# Mutating an antibody Fv against a bacterial PsbP-domain protein

The target was a bacterial PsbP C-terminal domain-containing protein, and the binder was an antibody Fv. All structures and effects on binding described here came from computational prediction, not from measurement.

Target sequence: MQRCSTGRLLLYLLISGLITLQGCSAKEQSMQGMKVGLHIDAVLEFVTEYPLDWSKDRRVVYGTNDGEVRWTYPDDAKIMLRVLSYERPAEISSPAQRLTRELPDYPGQNILVSEKELLPAGEAVHLTAQTPKADVEAYQLTTTSRNYTIALIVPRETLAEYKVMMSEIIQSFNFVE

Starting design: VH: EVQLVESGGGLVQPGGSLRLSCAASGFTLSDHEMHWVRQAPGKGLEWVASIVSSYGITSYADSVKGRFTISADTSKNTAYLQMNSLRAEDTAVYYCARDQFNRLLYWGQGTLVTVSS VL: DIQMTQSPSSLSASVGDRVTITCRASQSTNRLPAWYQQKPGKAPKLLIYSATNLQSGVPSRFSGSRSGTDFTLTISSLQPEDFATYYCQQAGLFTVTFGQGTKVEIK

The predicted pose of the binder on its target:
Amino acid sequence: MQRCSTGRLLLYLLISGLITLQGCSAKEQSMQGMKVGLHIDAVLEFVTEYPLDWSKDRRVVYGTNDGEVRWTYPDDAKIMLRVLSYERPAEISSPAQRLTRELPDYPGQNILVSEKELLPAGEAVHLTAQTPKADVEAYQLTTTSRNYTIALIVPRETLAEYKVMMSEIIQSFNFVE
Amino acid sequence: EVQLVESGGGLVQPGGSLRLSCAASGFTLSDHEMHWVRQAPGKGLEWVASIVSSYGITSYADSVKGRFTISADTSKNTAYLQMNSLRAEDTAVYYCARDQFNRLLYWGQGTLVTVSS
Amino acid sequence: DIQMTQSPSSLSASVGDRVTITCRASQSTNRLPAWYQQKPGKAPKLLIYSATNLQSGVPSRFSGSRSGTDFTLTISSLQPEDFATYYCQQAGLFTVTFGQGTKVEIK
């Protein structure tokens, strides 16, 4: 999807004559026109809202509290919301190293780590990644015993279009017992 | 689109009971966090109770715990508020609302409950 | 429990004035509040969610901001249709807390 500019060019062209040229508005993705579901996971110990029409694939490692839930856009598997939960390893990894291991299907990541953000669920590290296959926006949280990563994976060069959607989802994310 | 319609309000004596209904259309009620919010005449908004019926989760404000019960009937796509042991301070307009991303985006029109001798 | 202390409780203003309403949470909280407008006899209408995000269809003269546990709703240039009562709202896990409300009246 392509972002277009608006504003100054449009005004200038109106002043100078008949032709109106304008950039298209950003196609900003939002949950505000979508059906929304609520997922509550007693085994993975989280709650979140998600796009109801997306296909859900839940996988839990047998006998543990480790696993993931993936929600994939119908007709385009390139668009996916993922919540990953697993026991915190003893080794300390940087946020970028952690994301690389969490996304083995997306090698060659160019990762930007932002300042920590305060989410309803607690402090999170905010990351973006550009990969040959896709762009990623992720939030990493760490409890005393567990790692959680909430990631939105989207087509290359479209990450900015999903900022509002990701913000809406992450504001609904929290832990349960 | 999404609509919420409250009903069941009326005049009731102190100590009495009343059941409010919230009929939902345009979405499956049991998949969402639903709320009752009340507003006494000339006063502010007060949260009362919430339910996520497909998960069996309910929560109540301290002012109503033990007296009010929130429930839902999925076959009717309707939430209920059973109000028992009513007091004059329960006099209010009762709204139902649906949460979406930690905000109450959809509201009904409200139904008036008057608790008076 | 989180208490939301909203100030002022009322104010008088003229059309064109800049109006600021503050909501303070009693505890540090991870959840960002919403702001609602309510006119007499009507259900509340969502204006701002997650402290700063403008709800679709709400005029751009409304804005929200945050500083620590202080949250602010600003109307940059008050219009005749803006005379109403305003509420902030905080959410916990499956719970909701409202501020006391701020009535904005014609001066």

Residues are numbered sequentially along each chain, and binder residues are marked heavy or light. In the starting model, the heavy chain's CDR-H2 lay against the target strand carrying L38, H39 and I40. CDR-H3 reached target V36, E49 and the helix bearing E168 and Q171, while the light chain's CDR-L1 met the target loop from L118 to P120. Each variant was made from, and compared with, the best design so far, called the template.

## Light N30R

Light N30, in CDR-L1, rested against target L118, L119 and P120 and hydrogen-bonded to the backbone of the last two. Against the template, N30R was predicted to bind more weakly. The variant could not be placed reliably on the target. Arginine may be too long to make asparagine's close-range bonds.

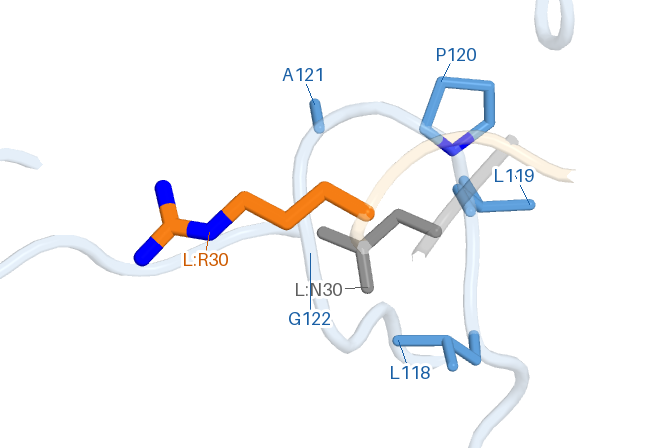
Light N30R beside target L118, L119 and P120, with the old side chain gray, the new one orange and target residues blue. In every panel, a dashed line is a polar contact in that particular model; some don't hold up in repeat predictions, and the text doesn't count them.

## Heavy V52G

Heavy V52, in CDR-H2, packed against target L38. The predicted consequence of V52G was weakened binding. No dependable binding mode emerged. Glycine has no side chain, so the mutation probably removed a useful hydrophobic contact and may have loosened the loop.

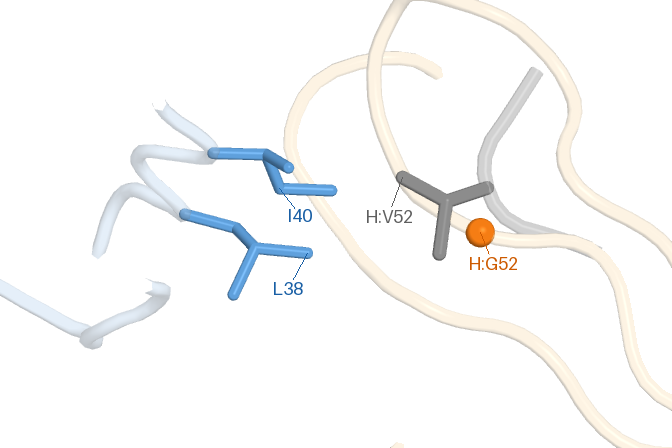
Heavy V52G, overlaid on the template's pose, near target L38 and I40.

## Light N30I

This mutation replaced light N30, still bonded to the backbone of target L119 and P120, with a hydrophobic residue of similar size. The N30I mutant was expected to bind less avidly than the template. Its position on the target was uncertain. An isoleucine side chain cannot hydrogen-bond, which suggests that packing alone did not satisfy this loop.

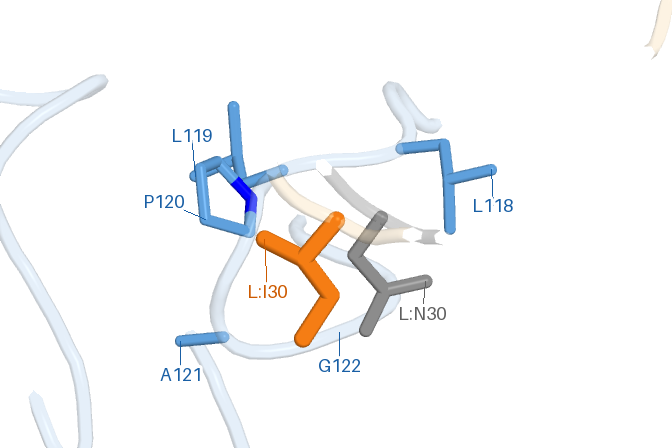
Light N30I, overlaid on the template's pose, near target L118, L119 and P120.

## Heavy F101L

Heavy F101, in CDR-H3, touched target M31, V36, E49, E168, I169 and S172, and its backbone hydrogen-bonded to E49. Relative to the template, F101L was computed to bind more strongly, and it was carried forward. Leucine kept the backbone bond and the packing on M31, E49 and E168, but gave up the rest. A smaller hydrophobic group may have sat more comfortably between the target's strand and helix.

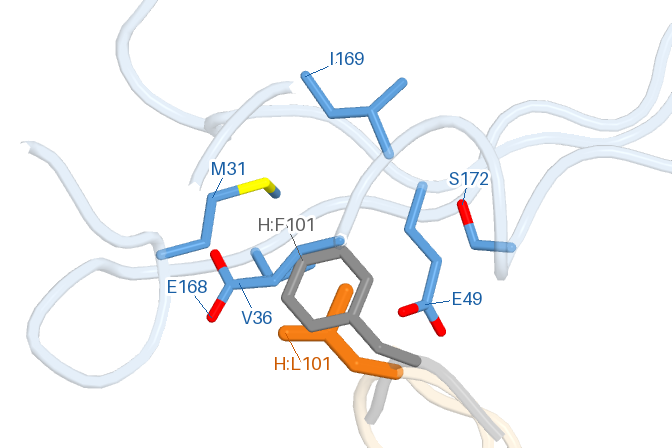
Heavy F101L among target M31, V36, E49, E168, I169 and S172.

## Heavy L101Q

The new heavy L101 lay against target M31, E49 and E168. The modelled effect of L101Q was greatly weakened binding. No reliable pose was found. Despite the two target glutamates, the site seemed to prefer a nonpolar occupant, perhaps because burying an amide is costly without well-placed partners.

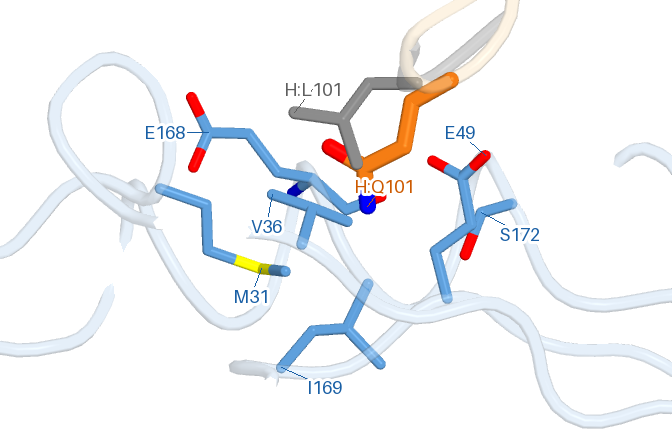
Heavy L101Q, overlaid on the template's pose, near target M31, E49 and E168.

## Light R31Y

Light R31, in CDR-L1, packed on target P120. The R31Y mutant was expected to bind more avidly than the template, and it became the new template. Tyrosine kept the P120 contact and added a hydrogen bond to target N174. Aromatic rings pack well on proline, and this one probably also held its hydroxyl within reach of the asparagine.

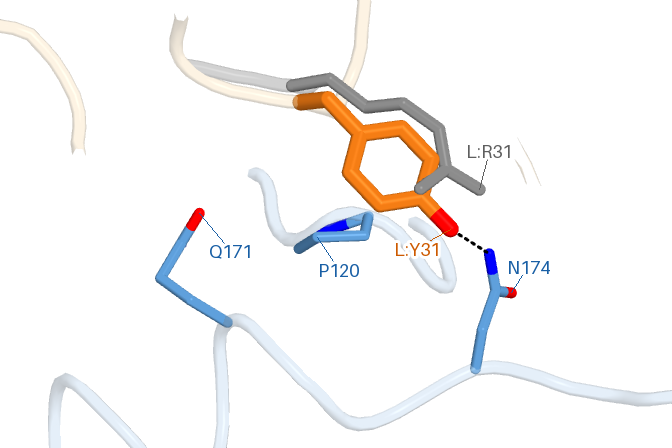
Light R31Y with target P120, Q171 and N174.

## Heavy Q100L

Heavy Q100, in CDR-H3, lay against target V36. Compared with the template, Q100L was predicted to be far weaker. The complex had no well-defined arrangement. Leucine might seem a natural partner for valine, so the original contact did not explain this result.

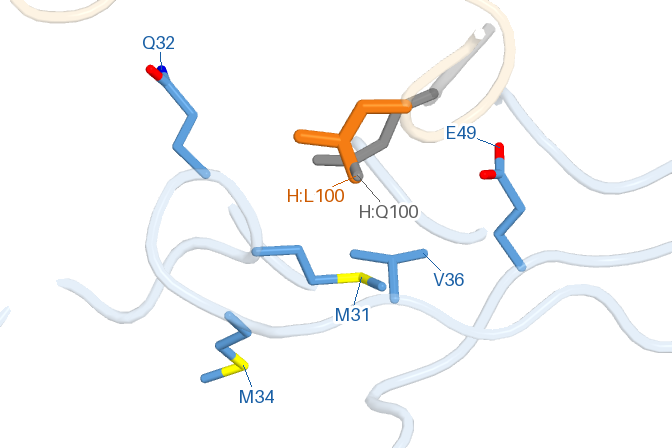
Heavy Q100L, overlaid on the template's pose, near target M31, Q32 and V36.

## Light Y31Q

Light Y31 linked target P120 and N174. The computed consequence of Y31Q was a large loss of binding. The variant could not be positioned with confidence. Glutamine can hydrogen-bond but has no ring, so a polar tip alone was apparently insufficient.

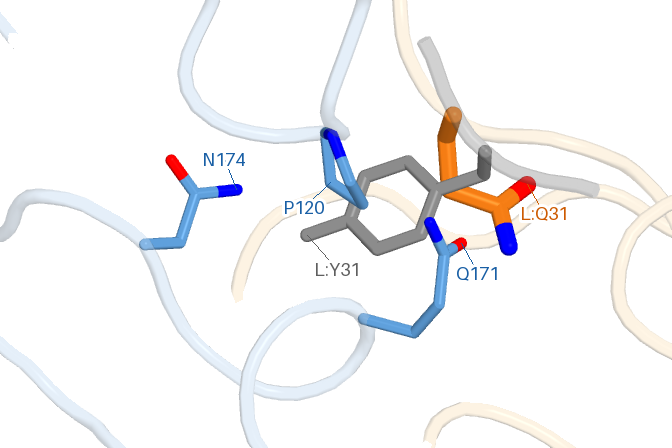
Light Y31Q near target P120, Q171 and N174.

## Light S56D

In the current template, light S56 of CDR-L2 hydrogen-bonded through its backbone to target Q32. The S56D mutant was predicted to bind more avidly, and the mutation was kept. Aspartate retained that bond and also packed against Q32. The added contact may account for the gain, since no salt bridge appeared.

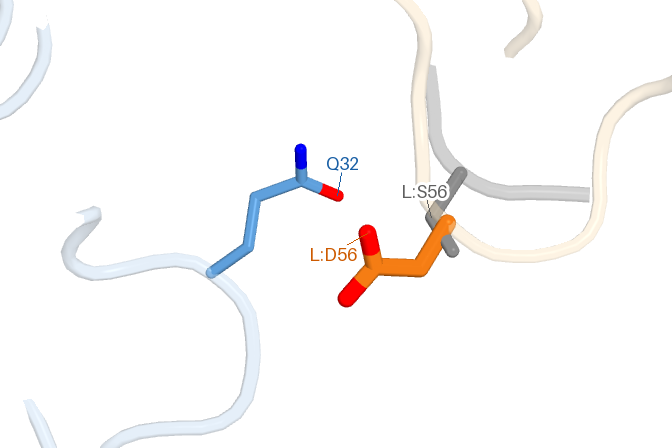
Light S56D beside target Q32.

## Heavy Y55N

Heavy Y55, in CDR-H2, packed on target I40 and hydrogen-bonded to the backbone of target L38. Set against the template, Y55N was far weaker in the prediction. It yielded no trustworthy pose. Asparagine was probably too short and polar to cover I40 while reaching the strand's backbone.

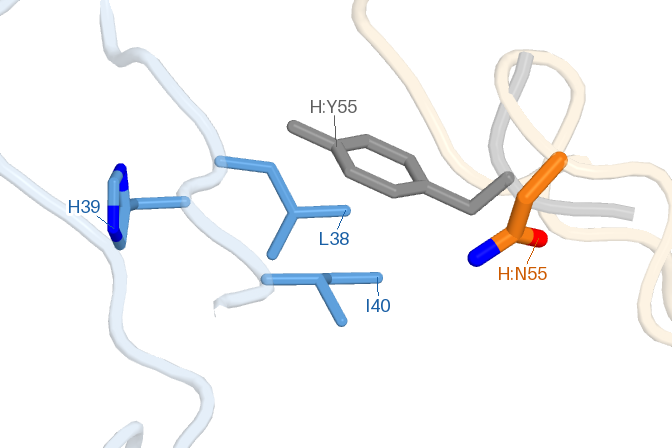
Heavy Y55N, overlaid on the template's pose, near target L38, H39 and I40.

## Light T52S

Light T52, in CDR-L2, had no persistent contact with the target. T52S left predicted binding about the same, and the template was retained. Serine made no lasting contact either, although heavy V52 now touched target I40. Losing a methyl group away from the target seemed to matter little.

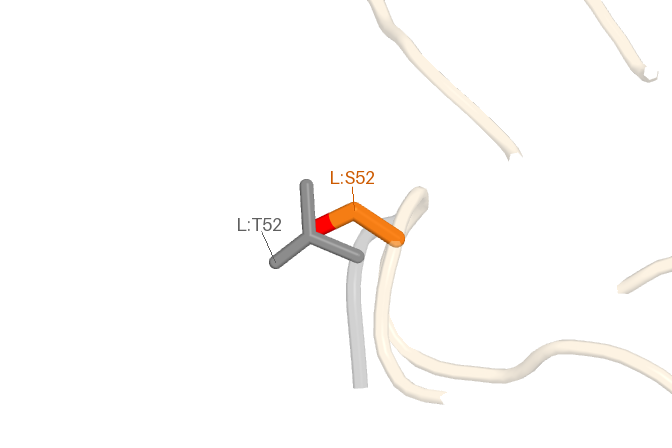
Light T52S, with no target residue close enough to be drawn.

## Light N30R on the later template

By now, light N30 packed on target L118 and L119 and hydrogen-bonded to the L119 backbone, while its own backbone bonded to target Q171. The N30R mutant was again expected to bind less avidly than the template. This time a pose was obtained, in which arginine packed on target P120 and bonded to its backbone but lost asparagine's contacts. The longer side chain apparently could not nestle into the loop in the same way.

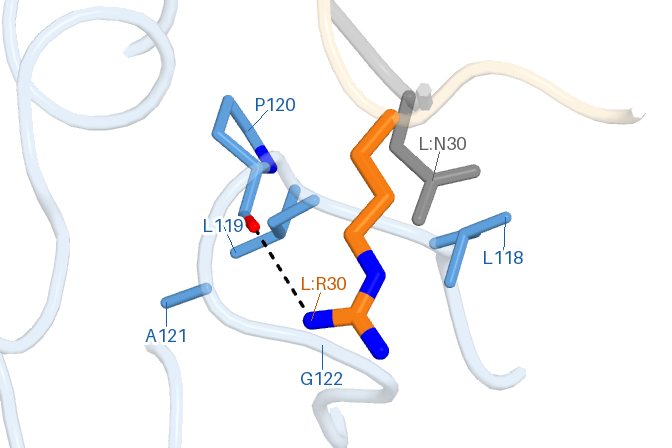
Light N30R on the later template, beside target L118, L119 and P120.

## Light Y31R

This mutation restored the original arginine where light Y31 touched target P120 and N174. Relative to the template, Y31R was computed to be weaker. Arginine still packed on P120, but the N174 bond disappeared, supporting the idea that tyrosine's advantage lay in engaging both residues.

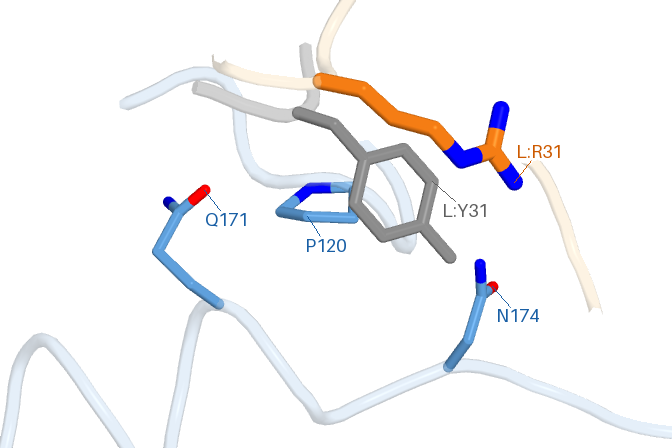
Light Y31R with target P120, Q171 and N174.

## Heavy Q100F

Heavy Q100, still packed on target V36, was exchanged for an aromatic residue. The predicted consequence of Q100F was greatly weakened binding. Phenylalanine touched both V36 and target Q32, while light L54 lost its backbone hydrogen bond to Q32. The ring may have disturbed the light chain's hold on that residue. Together with Q100L, this suggested that the position favored a slender, polar side chain.

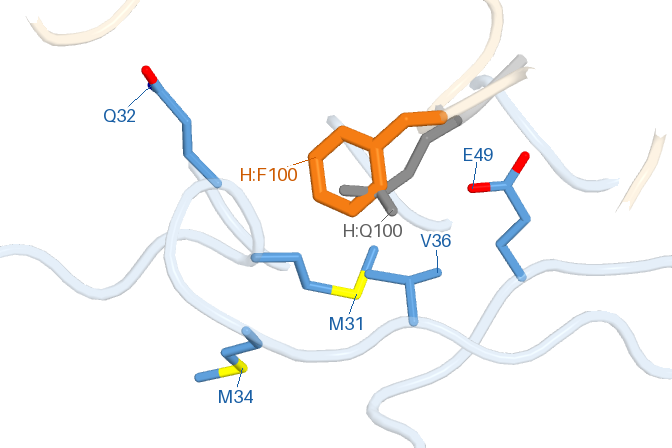
Heavy Q100F near target M31, Q32 and V36.

## Heavy L101F

This mutation returned phenylalanine to the place where heavy L101 met target M31, E49 and E168. The L101F mutant was expected to bind far less avidly than the template. The ring kept those contacts and added target V36, while heavy D31 and heavy H32 gained hydrogen bonds to the backbone of target L38 and V36, respectively. These gains did not explain the loss, although the result agreed with the earlier preference for leucine.

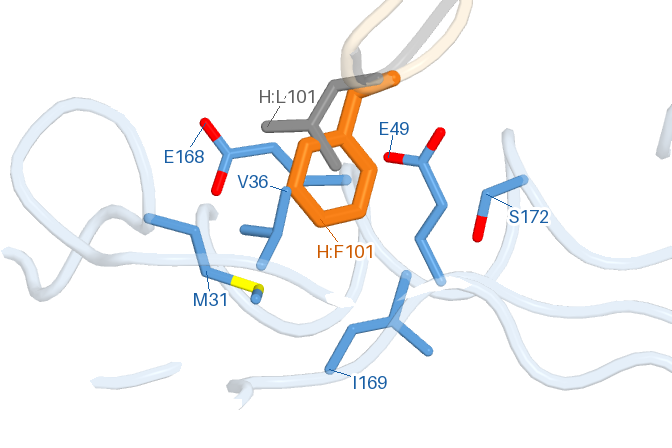
Heavy L101F among target M31, V36, E49 and E168.

## Heavy Y55I

Heavy Y55 still covered target I40 and bonded to the target L38 backbone. Against the template, Y55I was predicted to be weaker. Isoleucine kept the I40 packing but lost the hydrogen bond. Heavy V52 gained contact with I40, and light F94 lost it. With Y55N, this suggested that the site needed both tyrosine's ring and its far-reaching hydroxyl.

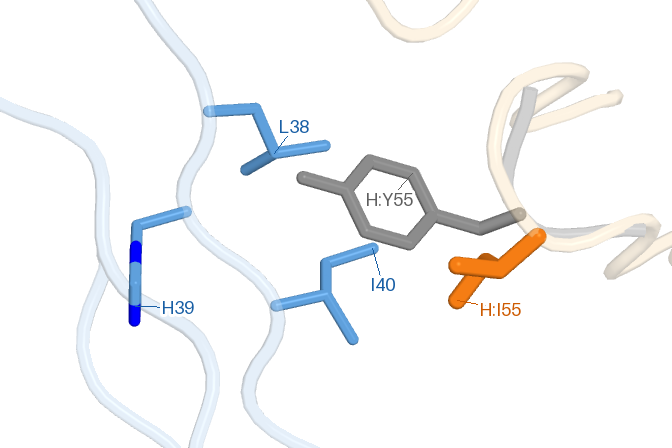
Heavy Y55I beside target L38, H39 and I40.

## Heavy V52I

Heavy V52, resting on target L38, was lengthened by one carbon. The modelled consequence of V52I was a large drop in binding. Isoleucine touched both L38 and target I40, so no missing contact accounted for the drop. Since glycine also fared worse, the space may have been closely matched to valine.

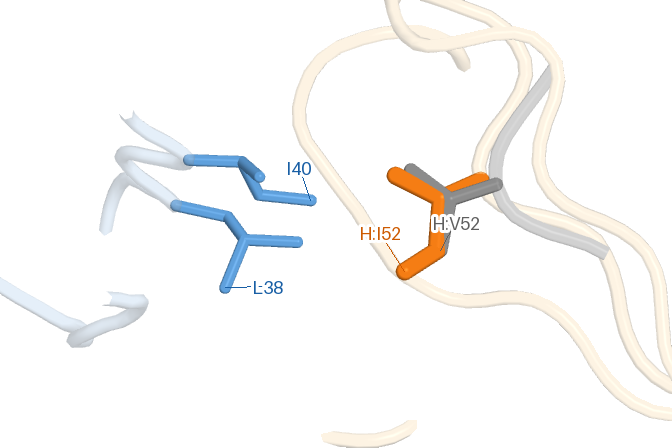
Heavy V52I beside target L38 and I40.

## The final design

The best design carried heavy F101L + light R31Y + light S56D. It was predicted to bind far better than the starting design, although its interface was modelled with only moderate confidence.

Final design: VH: EVQLVESGGGLVQPGGSLRLSCAASGFTLSDHEMHWVRQAPGKGLEWVASIVSSYGITSYADSVKGRFTISADTSKNTAYLQMNSLRAEDTAVYYCARDQLNRLLYWGQGTLVTVSS VL: DIQMTQSPSSLSASVGDRVTITCRASQSTNYLPAWYQQKPGKAPKLLIYSATNLQDGVPSRFSGSRSGTDFTLTISSLQPEDFATYYCQQAGLFTVTFGQGTKVEIK

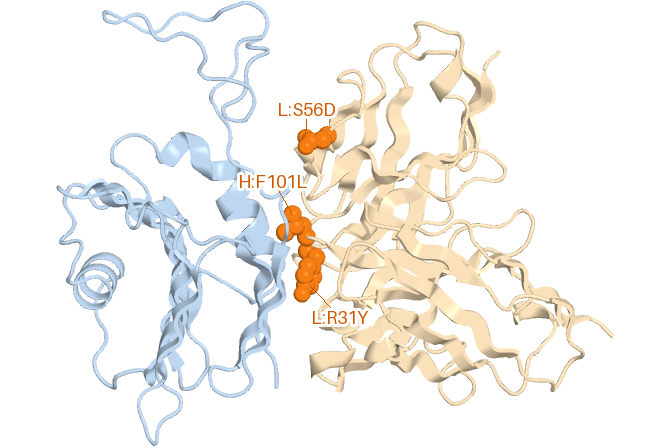
The final complex, with the target pale blue, the binder pale orange and the side chains that differ from the start shown as orange spheres.

## What the predictions favor

Along the target's L38–I40 strand, the predictions favored a small hydrophobic valine at heavy 52 and a tyrosine at heavy 55 that both packed and bonded to the backbone. In CDR-H3, they favored polar glutamine at heavy 100, beside target V36, and a medium-sized aliphatic leucine at heavy 101, against target M31, E49 and E168.

On the light chain, they favored a short amide at position 30 for the backbone of the target's L118–P120 loop, and tyrosine at 31 to span target P120 and N174. Aspartate at light 56 joined light Y49, L54 and Q55 around target Q32.

The predictions argued against leucine or phenylalanine at heavy 100, a ring or an amide at heavy 101, glycine or isoleucine at heavy 52, and the tested replacements for light N30, light Y31 and heavy Y55. Side chains that touched more of the target often fared worse, so fit and well-placed hydrogen bonds appeared to matter more than added bulk.